Design review of a minibinder against Hcp

The target was Hcp, the type VI secretion system tube protein from Methylocystis sp.

Target sequence: MALDIFLKLGDIKGESTDAGHGGEIDVLSWDWGVEQGVAAIAGGGGGTAGKPKLRNLRFAHHIDAASPFLMQACASGKHPKDAVMTVRRPGAQGIDVIAVRLSGVTVASVNAEVNGANGELFETVTLSFSKINFDYTPTTKEGDAGAPLPFAFSV

Starting binder, 87 residues: GHVRIFVFQGDDEAFWDRIDRKMERVKKRLLRRFREAGDEDAEVEMERIEISGDSSAVRMYALRSDSAFALLSDEEAAELFRELLRD

Computed backbone of the complex, before any changes:
């Protein structure tokens, strides 16, 4: 599998062997969201009416060298402070498509999970933060003429 | 507006078929929830973007809505995220 999503999380070391992201955490997936102007939805919805709410960023990775330090950061209150999530164009020579920069980072939770079909272990990790910057770089010049950019967001 | 994004990487068709099915179910579940809450005109858009070179190894799913109701709470997003990663 090509590994093109990386997380640099303070001084916590993962196992990436990528030339440009060595020692970072190889990320399987991540999610993040922004909610604004929301009303409570019975049974599920949440948020403060009339005020924007930044949601935590969550990522999954295979349990690796970072795992004990992530658990320690969560349990001990010694937090990494800064994080950079990078999504690189698969097959590209180190060109980042998405960069998400977090400040004031706290490891809010770490949960070990098992993939039921193959028994592999992964972790889901929730990061809270005080500041986020979401950047993207157009990816379509030489290899994919006219492909639309999905979005741009800055907070 | 409201936005939630999910980014996955994977390298086999069965994985992507499973993710596509689960994301479509998420979209339908959100619409049903908004309608049950009284927003009969609610729409949820889902955009699937391949972040590609020569392979389809990374995809982004963006859910968008201009409903007055939130897409997902932090707790709902956490549970959904774990469900999406399970086979």
């Amino acid at each position: 599998m090509a590994l093109d999503i990386f997380l640099k999380l303070g001084d916590i070391k993962g196992e990436s062997t990528d030339a440009g992201h060595g020692g970072e955490i190889d990320v399987l997936s991540w999610d993040w969201g922004v909610e604004q102007g929301v009303a409570a939805i019975a049974g599920g919805g949440g948020g403060t009416a009339g005020k924007p709410k930044l949601r935590n960023l969550r990522f999954a990775h295979h349990i690796d060298a970072a795992s004990p330090f992530l658990m320690q950061a969560c349990a001990s209150g010694k937090h990494p402070k800064d994080a950079v999530m990078t999504v690189r164009r698969p097959g590209a020579q180190g060109i980042d498509v998405i960069a998400v920069r977090l400040s004031g980072v706290t490891v809010a939770s770490v949960n070990a999970e098992v993939n039921g079909a193959n028994g592999e272990l992964f972790e889901t990790v929730t990061l809270s933060f005080s500041k986020i910057n979401f950047d993207y770089t157009p990816t379509t010049k030489e290899g994919d003429a006219g492909a639309p950019l999905p979005f741009a967001f800055s907070v | 507006g409201h936005v939630r994004i999910f980014v996955f990487q994977g390298d086999d068709e069965a994985f992507w078929d499973r993710i596509d099915r689960k994301m479509e179910r998420v979209k339908k579940r959100l619409l049903r929830r908004f309608r049950e809450a009284g927003d009969e005109d609610a729409e949820v858009e889902m955009e699937r973007i391949e972040i590609s070179g020569d392979s389809s190894a990374v995809r982004m799913y963006a859910l968008r809505s201009d409903s007055a109701f939130a897409l997902l709470s932090d707790e709902e997003a956490a549970e959904l995220f774990r469900e999406l990663l399970r086979d």

All structures and binding outcomes described here were predicted by computation, and none was measured in an assay.

The first design carried p.Gly1Ile+p.Asp11Glu, both in binder loops. Gly1 had only grazed target Val34 and Gln36, and Asp11 had made marginal contact with target Met1. This binder was predicted to bind more weakly than the starting sequence, which remained the working design. It could not be placed reliably on the target, and the faint original contacts did not explain the loss.

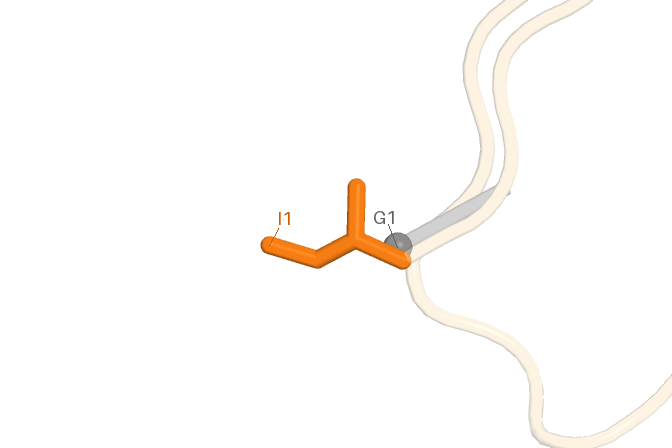
The p.Gly1Ile site, with the old side chain gray and the new one orange; target residues, blue in the close-ups, are here too distant to be drawn. Each close-up shows one of several predicted models, with close polar atoms joined by dashes; the text follows the consensus of the predictions, so the two can differ.

Next came p.Ile5Leu+p.Ala78Leu+p.Arg82Glu. In the binder's first strand, Ile5 had paired its backbone with target Trp32 and rested against target Phe134 and Phe151. In the second helix, Ala78 had touched target Arg58, and Arg82 had formed a salt bridge with target Glu113. Upon these substitutions, the complex was predicted to form less readily, and they were dropped. No dependable pose emerged. A glutamate facing target Glu113 may have turned attraction into repulsion, but the three effects could not be separated.

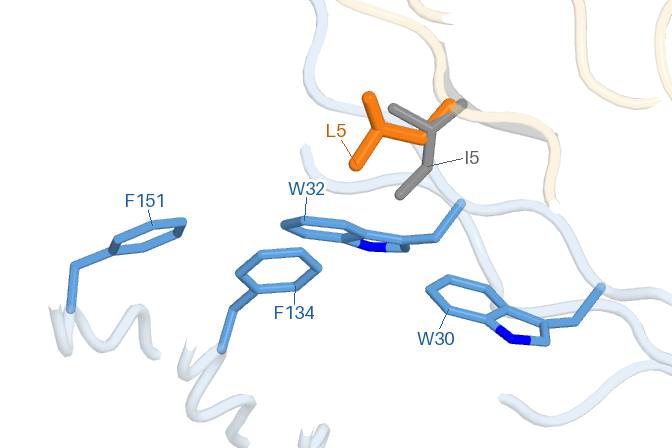
The p.Ile5Leu site with target Trp30, Trp32, Phe134 and Phe151.

In p.Ala70Leu+p.Phe81Gln, a loop and the second helix changed together. Binder Ala70 had leaned on target Glu35, while Phe81 had covered target Ser29, Trp30, Arg58, Phe59, Ala60 and Thr124. The pair was expected to weaken the complex and was not kept. Leu70 reached target Glu35 and Arg55, but Gln81 offered only a hydrogen bond to target Ser29. Binder His2 and Leu71 also lost their hydrogen bonds to target Glu35, although some contacts appeared elsewhere. A flexible amide probably could not replace a flat ring over this broad patch, though Leu70 may have shared the blame.

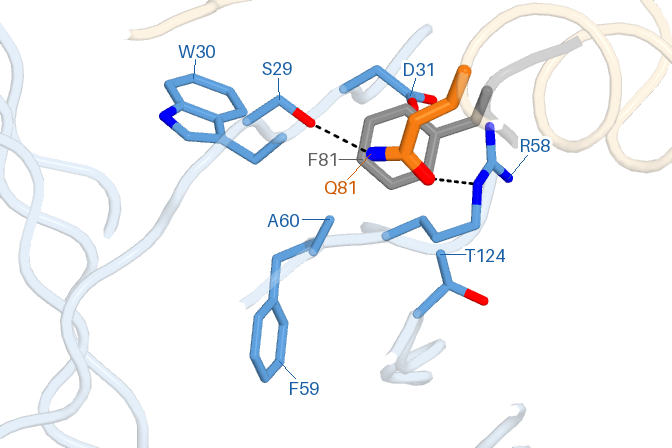
The p.Phe81Gln site with target Ser29, Trp30, Arg58, Phe59, Ala60 and Thr124.

The single substitution p.Ala62Arg altered a position in the binder's third strand that had no lasting contact with the target. With it, the binder was expected to bind about as tightly, and the working design stood. Arg62 found no steady partner either, which likely explained the indifference, although binder Ser52 came to touch target Pro90.

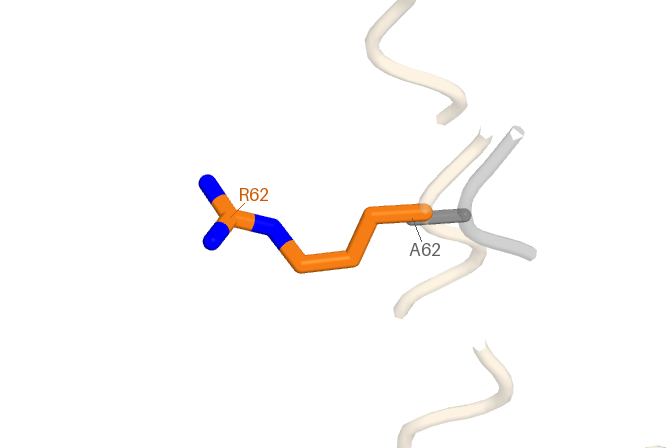
The p.Ala62Arg site, with no target residue near enough to draw.

Another design, p.Val7Ala, shortened a side chain in the binder's first strand. Val7 had met target Trp30 through both backbone hydrogen bonding and packing. The computed binding was weaker than that of the working design, so valine stayed. No reliable bound arrangement was found. Alanine can make the same backbone bonds, so the likely costs were reduced nonpolar contact and a lower preference for the strand conformation.

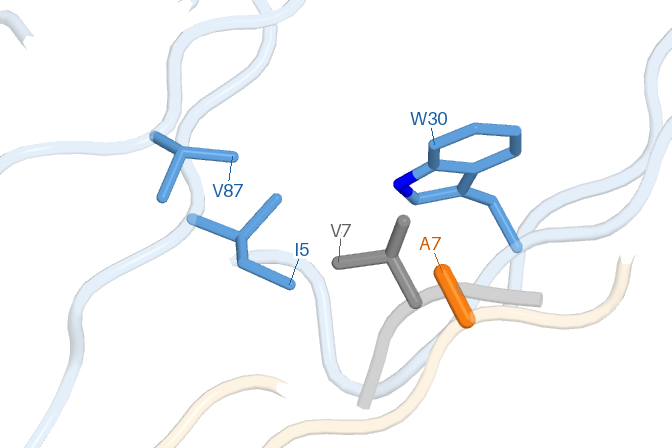
The p.Val7Ala site with target Ile5, Trp30 and Val87.

At the same position, p.Val7Arg exchanged the valine lying against target Trp30 for a long, charged residue. Upon this substitution, the complex was predicted to form far less readily, and it was discarded. Again the pose was uncertain. Arginine plausibly brought excess bulk and an unpaired charge into a nonpolar site. Together, the two variants suggested a need for a hydrophobic side chain of about valine's size.

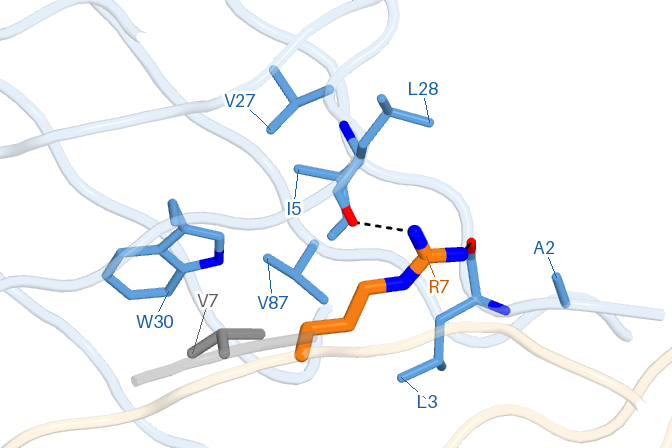
The p.Val7Arg site with target Leu3, Ile5, Val27, Leu28, Trp30 and Val87.

The design p.Leu72Ile+p.Ala77Val introduced two beta-branched residues. Binder Leu72, in a loop, had hydrogen-bonded through its backbone to target Arg55, and Ala77, in the second helix, had brushed target Asp31 and Arg58. These substitutions were expected to weaken the complex and were left behind. Ile72 retained only a glancing contact with target Arg55, and Val77 added nothing. Binder His2 and Leu71 lost hydrogen bonds to target Glu35, while the gains included a salt bridge from binder Asp74 to target Arg55. Branching close to the backbone may have shifted the loop or strained the helix.

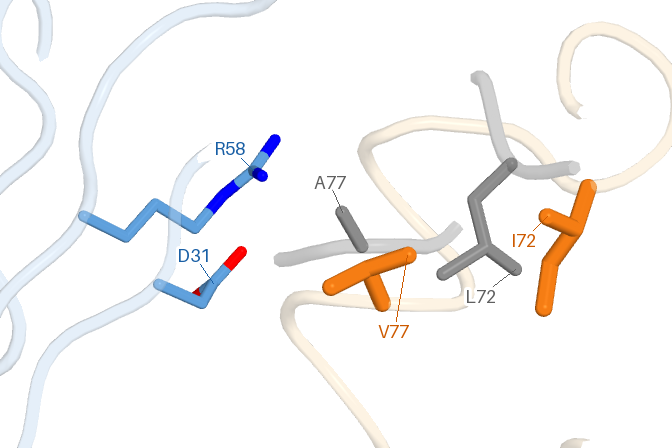
The p.Leu72Ile+p.Ala77Val sites with target Asp31 and Arg58.

In p.Ser55Tyr, an aromatic ring replaced a binder loop serine that had no consistent target contact. With this substitution, the binder was expected to hold about as tightly, and serine was retained. Tyr55 did not engage the target, so its extra surface apparently went unused. Elsewhere, binder Asp74 gained a salt bridge to target Arg55, and binder Ala78 lost contact with target Arg58.

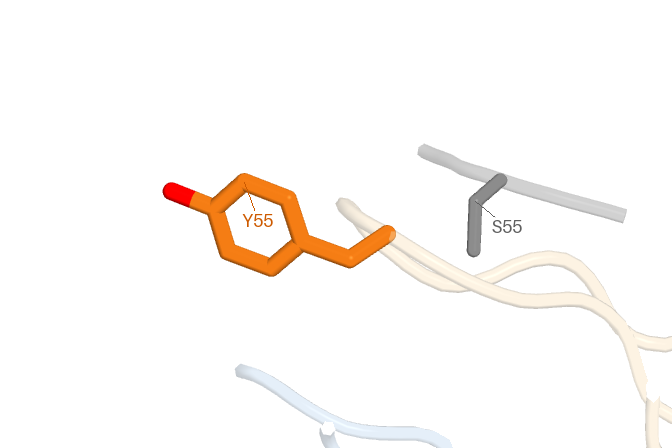
The p.Ser55Tyr site, with the old binder laid onto the new pose and no target residue within drawing range.

The following design combined p.Ile5Leu+p.Met23Leu+p.Phe81His. Binder Ile5 had paired with target Trp32 and touched target Phe134 and Phe151, Met23 in the first helix had no steady target contact, and Phe81 had covered the patch around target Trp30 and Arg58. This binder was predicted to bind more strongly and became the working design. Leu5 kept the backbone pairing and lay against target Trp30 and Phe134, while neither it nor binder Met60 retained contact with target Phe151. His81 preserved much of the ring packing and added hydrogen bonds to target Ser29 and Asp31. Histidine probably suited this partly polar patch by combining a flat face, which glutamine lacked, with hydrogen-bonding nitrogens, which phenylalanine lacked. Its contribution was not isolated, however.

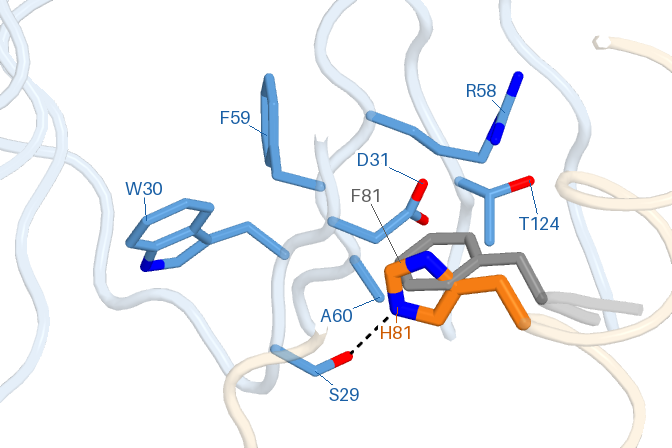
The p.Phe81His site with target Ser29, Trp30, Asp31, Arg58 and Phe59.

On that background came p.Arg4Gln+p.Ala62Arg. Binder Arg4, in the first strand, had formed a salt bridge with target Asp31 and touched target Gly33, but sat near the like charges of target Arg55 and Arg58. Binder Ala62 still had no steady partner. Upon these substitutions, the modelled complex formed about as readily, and neither was adopted. Gln4 hydrogen-bonded to target Asp31, Arg55 and the Trp32 backbone, and the backbones of binder Leu72 and Ser73 engaged target Arg55. Arg62 stayed unengaged. Reduced repulsion and new hydrogen bonds may have roughly repaid the lost salt bridge.

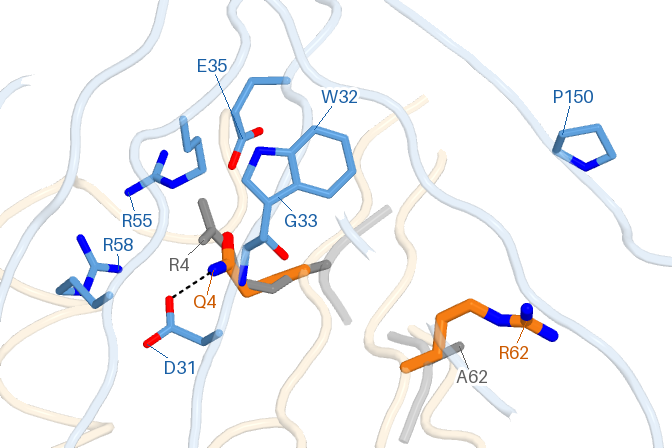
The p.Arg4Gln+p.Ala62Arg sites with target Asp31, Trp32, Gly33, Arg55 and Arg58.

The pair p.Val3Arg+p.Leu71Tyr changed two binder residues that had hydrogen-bonded through their backbones, Val3 in the first strand to target Val34 and Leu71 in a loop to target Glu35. It was expected to weaken the complex and was set aside. Arg3 maintained the strand pairing, but Tyr71 only skimmed target Glu35, and binder His2 lost its hydrogen bonds to target Glu35 and Gln36. Despite new contacts elsewhere, one or both larger side chains seemed to have loosened this end of the interface.

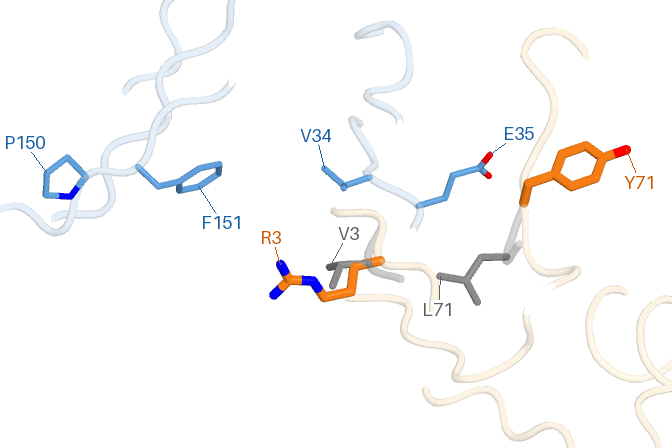
The p.Val3Arg+p.Leu71Tyr sites with target Val34, Glu35, Pro150 and Phe151.

In p.Arg4His+p.Asp74Glu, both positions lay near the target's arginines. Binder Arg4 had bridged to target Asp31 close to target Arg55 and Arg58, and Asp74, in the second helix, had made a backbone hydrogen bond to target Arg58. With these substitutions, the binder was expected to bind more tightly, and both entered the working design. His4 hydrogen-bonded to target Asp31 and lay along target Asp31, Trp32 and Gly33. Glu74 formed salt bridges with target Arg55 and Arg58 and a hydrogen bond to the target's Asn56 backbone. Glutamate's extra methylene probably gave it the reach to engage both arginines, while histidine eased the repulsion nearby. Neither was tested alone.

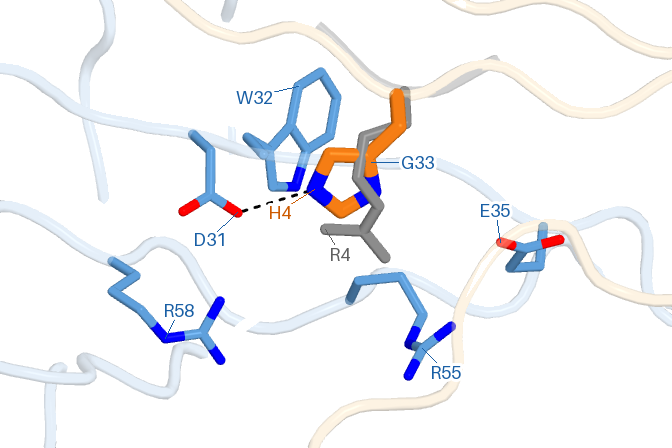
The p.Arg4His site with target Asp31, Trp32, Gly33, Arg55 and Arg58.

Farther along the binder's first strand, p.Gln9Lys replaced an amide with a positive charge. Gln9 had paired its backbone with target Leu28, touched target Ile5 and hydrogen-bonded to the backbones of target Asp4 and Val27. This binder was computed to bind more strongly than the working design and took its place. Lys9 kept the strand pairing and traded the other contacts for a salt bridge with target Asp4. Binder Ile51 settled against target Leu3 and Ile98, and binder Val58 gained target Leu3 while leaving target Pro90. The gain belonged to this one substitution and likely arose from the charge pair, perhaps helped by the repacking.

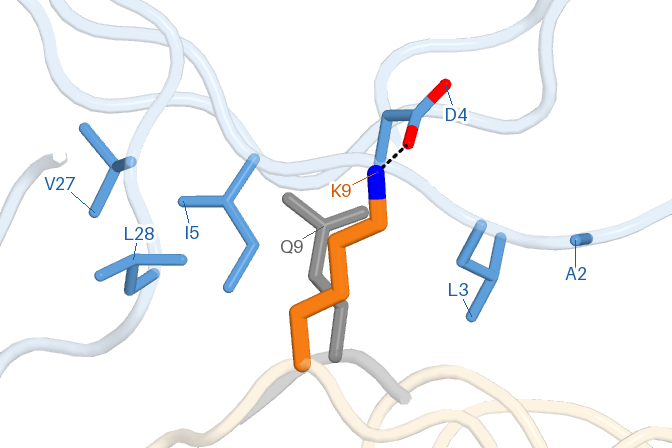
The p.Gln9Lys site with target Leu3, Asp4, Ile5, Val27 and Leu28.

The design p.Glu50Leu+p.Met60Phe altered two marginal contacts. Binder Glu50, in a loop, had just reached target Tyr136, and Met60, in the third strand, had grazed target Ile98 and Phe134. Upon these substitutions, the complex was predicted to form about as readily, so they were not carried forward. Leu50 made no lasting contact, whereas Phe60 rested on target Val87 and Ile98. Binder Ile51 meanwhile lost target Ile98, suggesting that hydrophobic contact had mostly been redistributed.

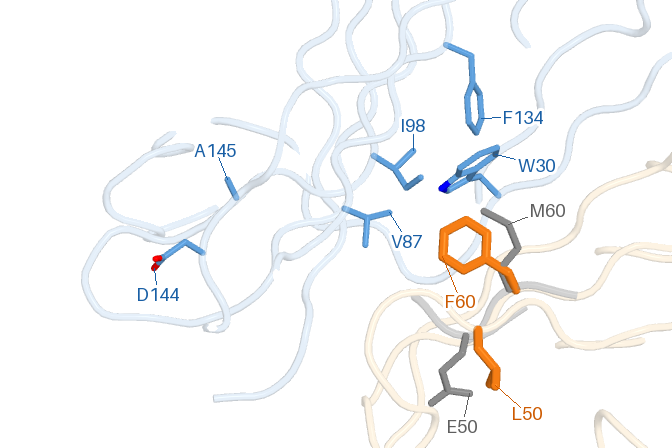
The p.Glu50Leu+p.Met60Phe sites with target Trp30, Val87, Ile98 and Phe134.

In p.Val26Ala+p.Phe34Leu+p.Ala62Arg, two side chains in the binder's first helix shrank and one in its third strand grew. None of the old residues had steadily touched the target. The combination was expected to leave the complex essentially unchanged, and the working design was retained. The new residues were equally unengaged, presumably because all three lay outside the binding surface.

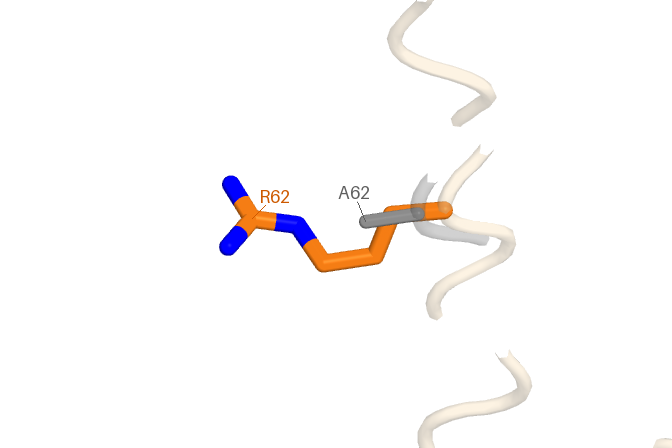
The p.Ala62Arg site, without any target residue close enough to show.

The best design overall was therefore the one reached with p.Gln9Lys, which carried p.Arg4His+p.Ile5Leu+p.Gln9Lys+p.Met23Leu+p.Asp74Glu+p.Phe81His. It was predicted to bind far better than the starting binder, and its interface was modelled with confidence.

Final sequence: GHVHLFVFKGDDEAFWDRIDRKLERVKKRLLRRFREAGDEDAEVEMERIEISGDSSAVRMYALRSDSAFALLSEEEAAELHRELLRD

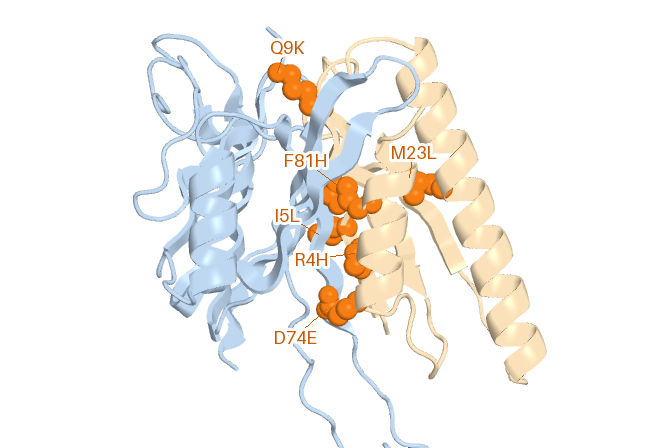
The whole final complex, with the target pale blue, the binder pale orange and the side chains that differ from the start as orange spheres.

Overall, the predictions favored a binder whose first strand paired with the target's, joining the backbones of binder positions 3, 5, 7 and 9 to target Val34, Trp32, Trp30 and Leu28. Along that strand, the clearest preferences were valine at 7 against target Trp30 and lysine at 9 opposite target Asp4. The best design also had an aliphatic residue at 5 against target Phe134 and a histidine at 4 bonded to target Asp31. In the second helix, the predictions favored a long acidic side chain at 74 for target Arg55 and Arg58, and a hydrogen-bonding ring at 81 for target Ser29, Trp30 and Asp31. Support for the choices at 4, 5, 74 and 81 came only from combined substitutions.

The predictions disfavored a very small or a long, charged residue at binder position 7. They also went against designs that removed the ring at 81, placed an acid at 82 opposite target Glu113, or cost binder His2 and Leu71 their hydrogen bonds to target Glu35. Designs that changed only positions away from the interface, or added hydrophobic bulk at its margin, brought no predicted gain.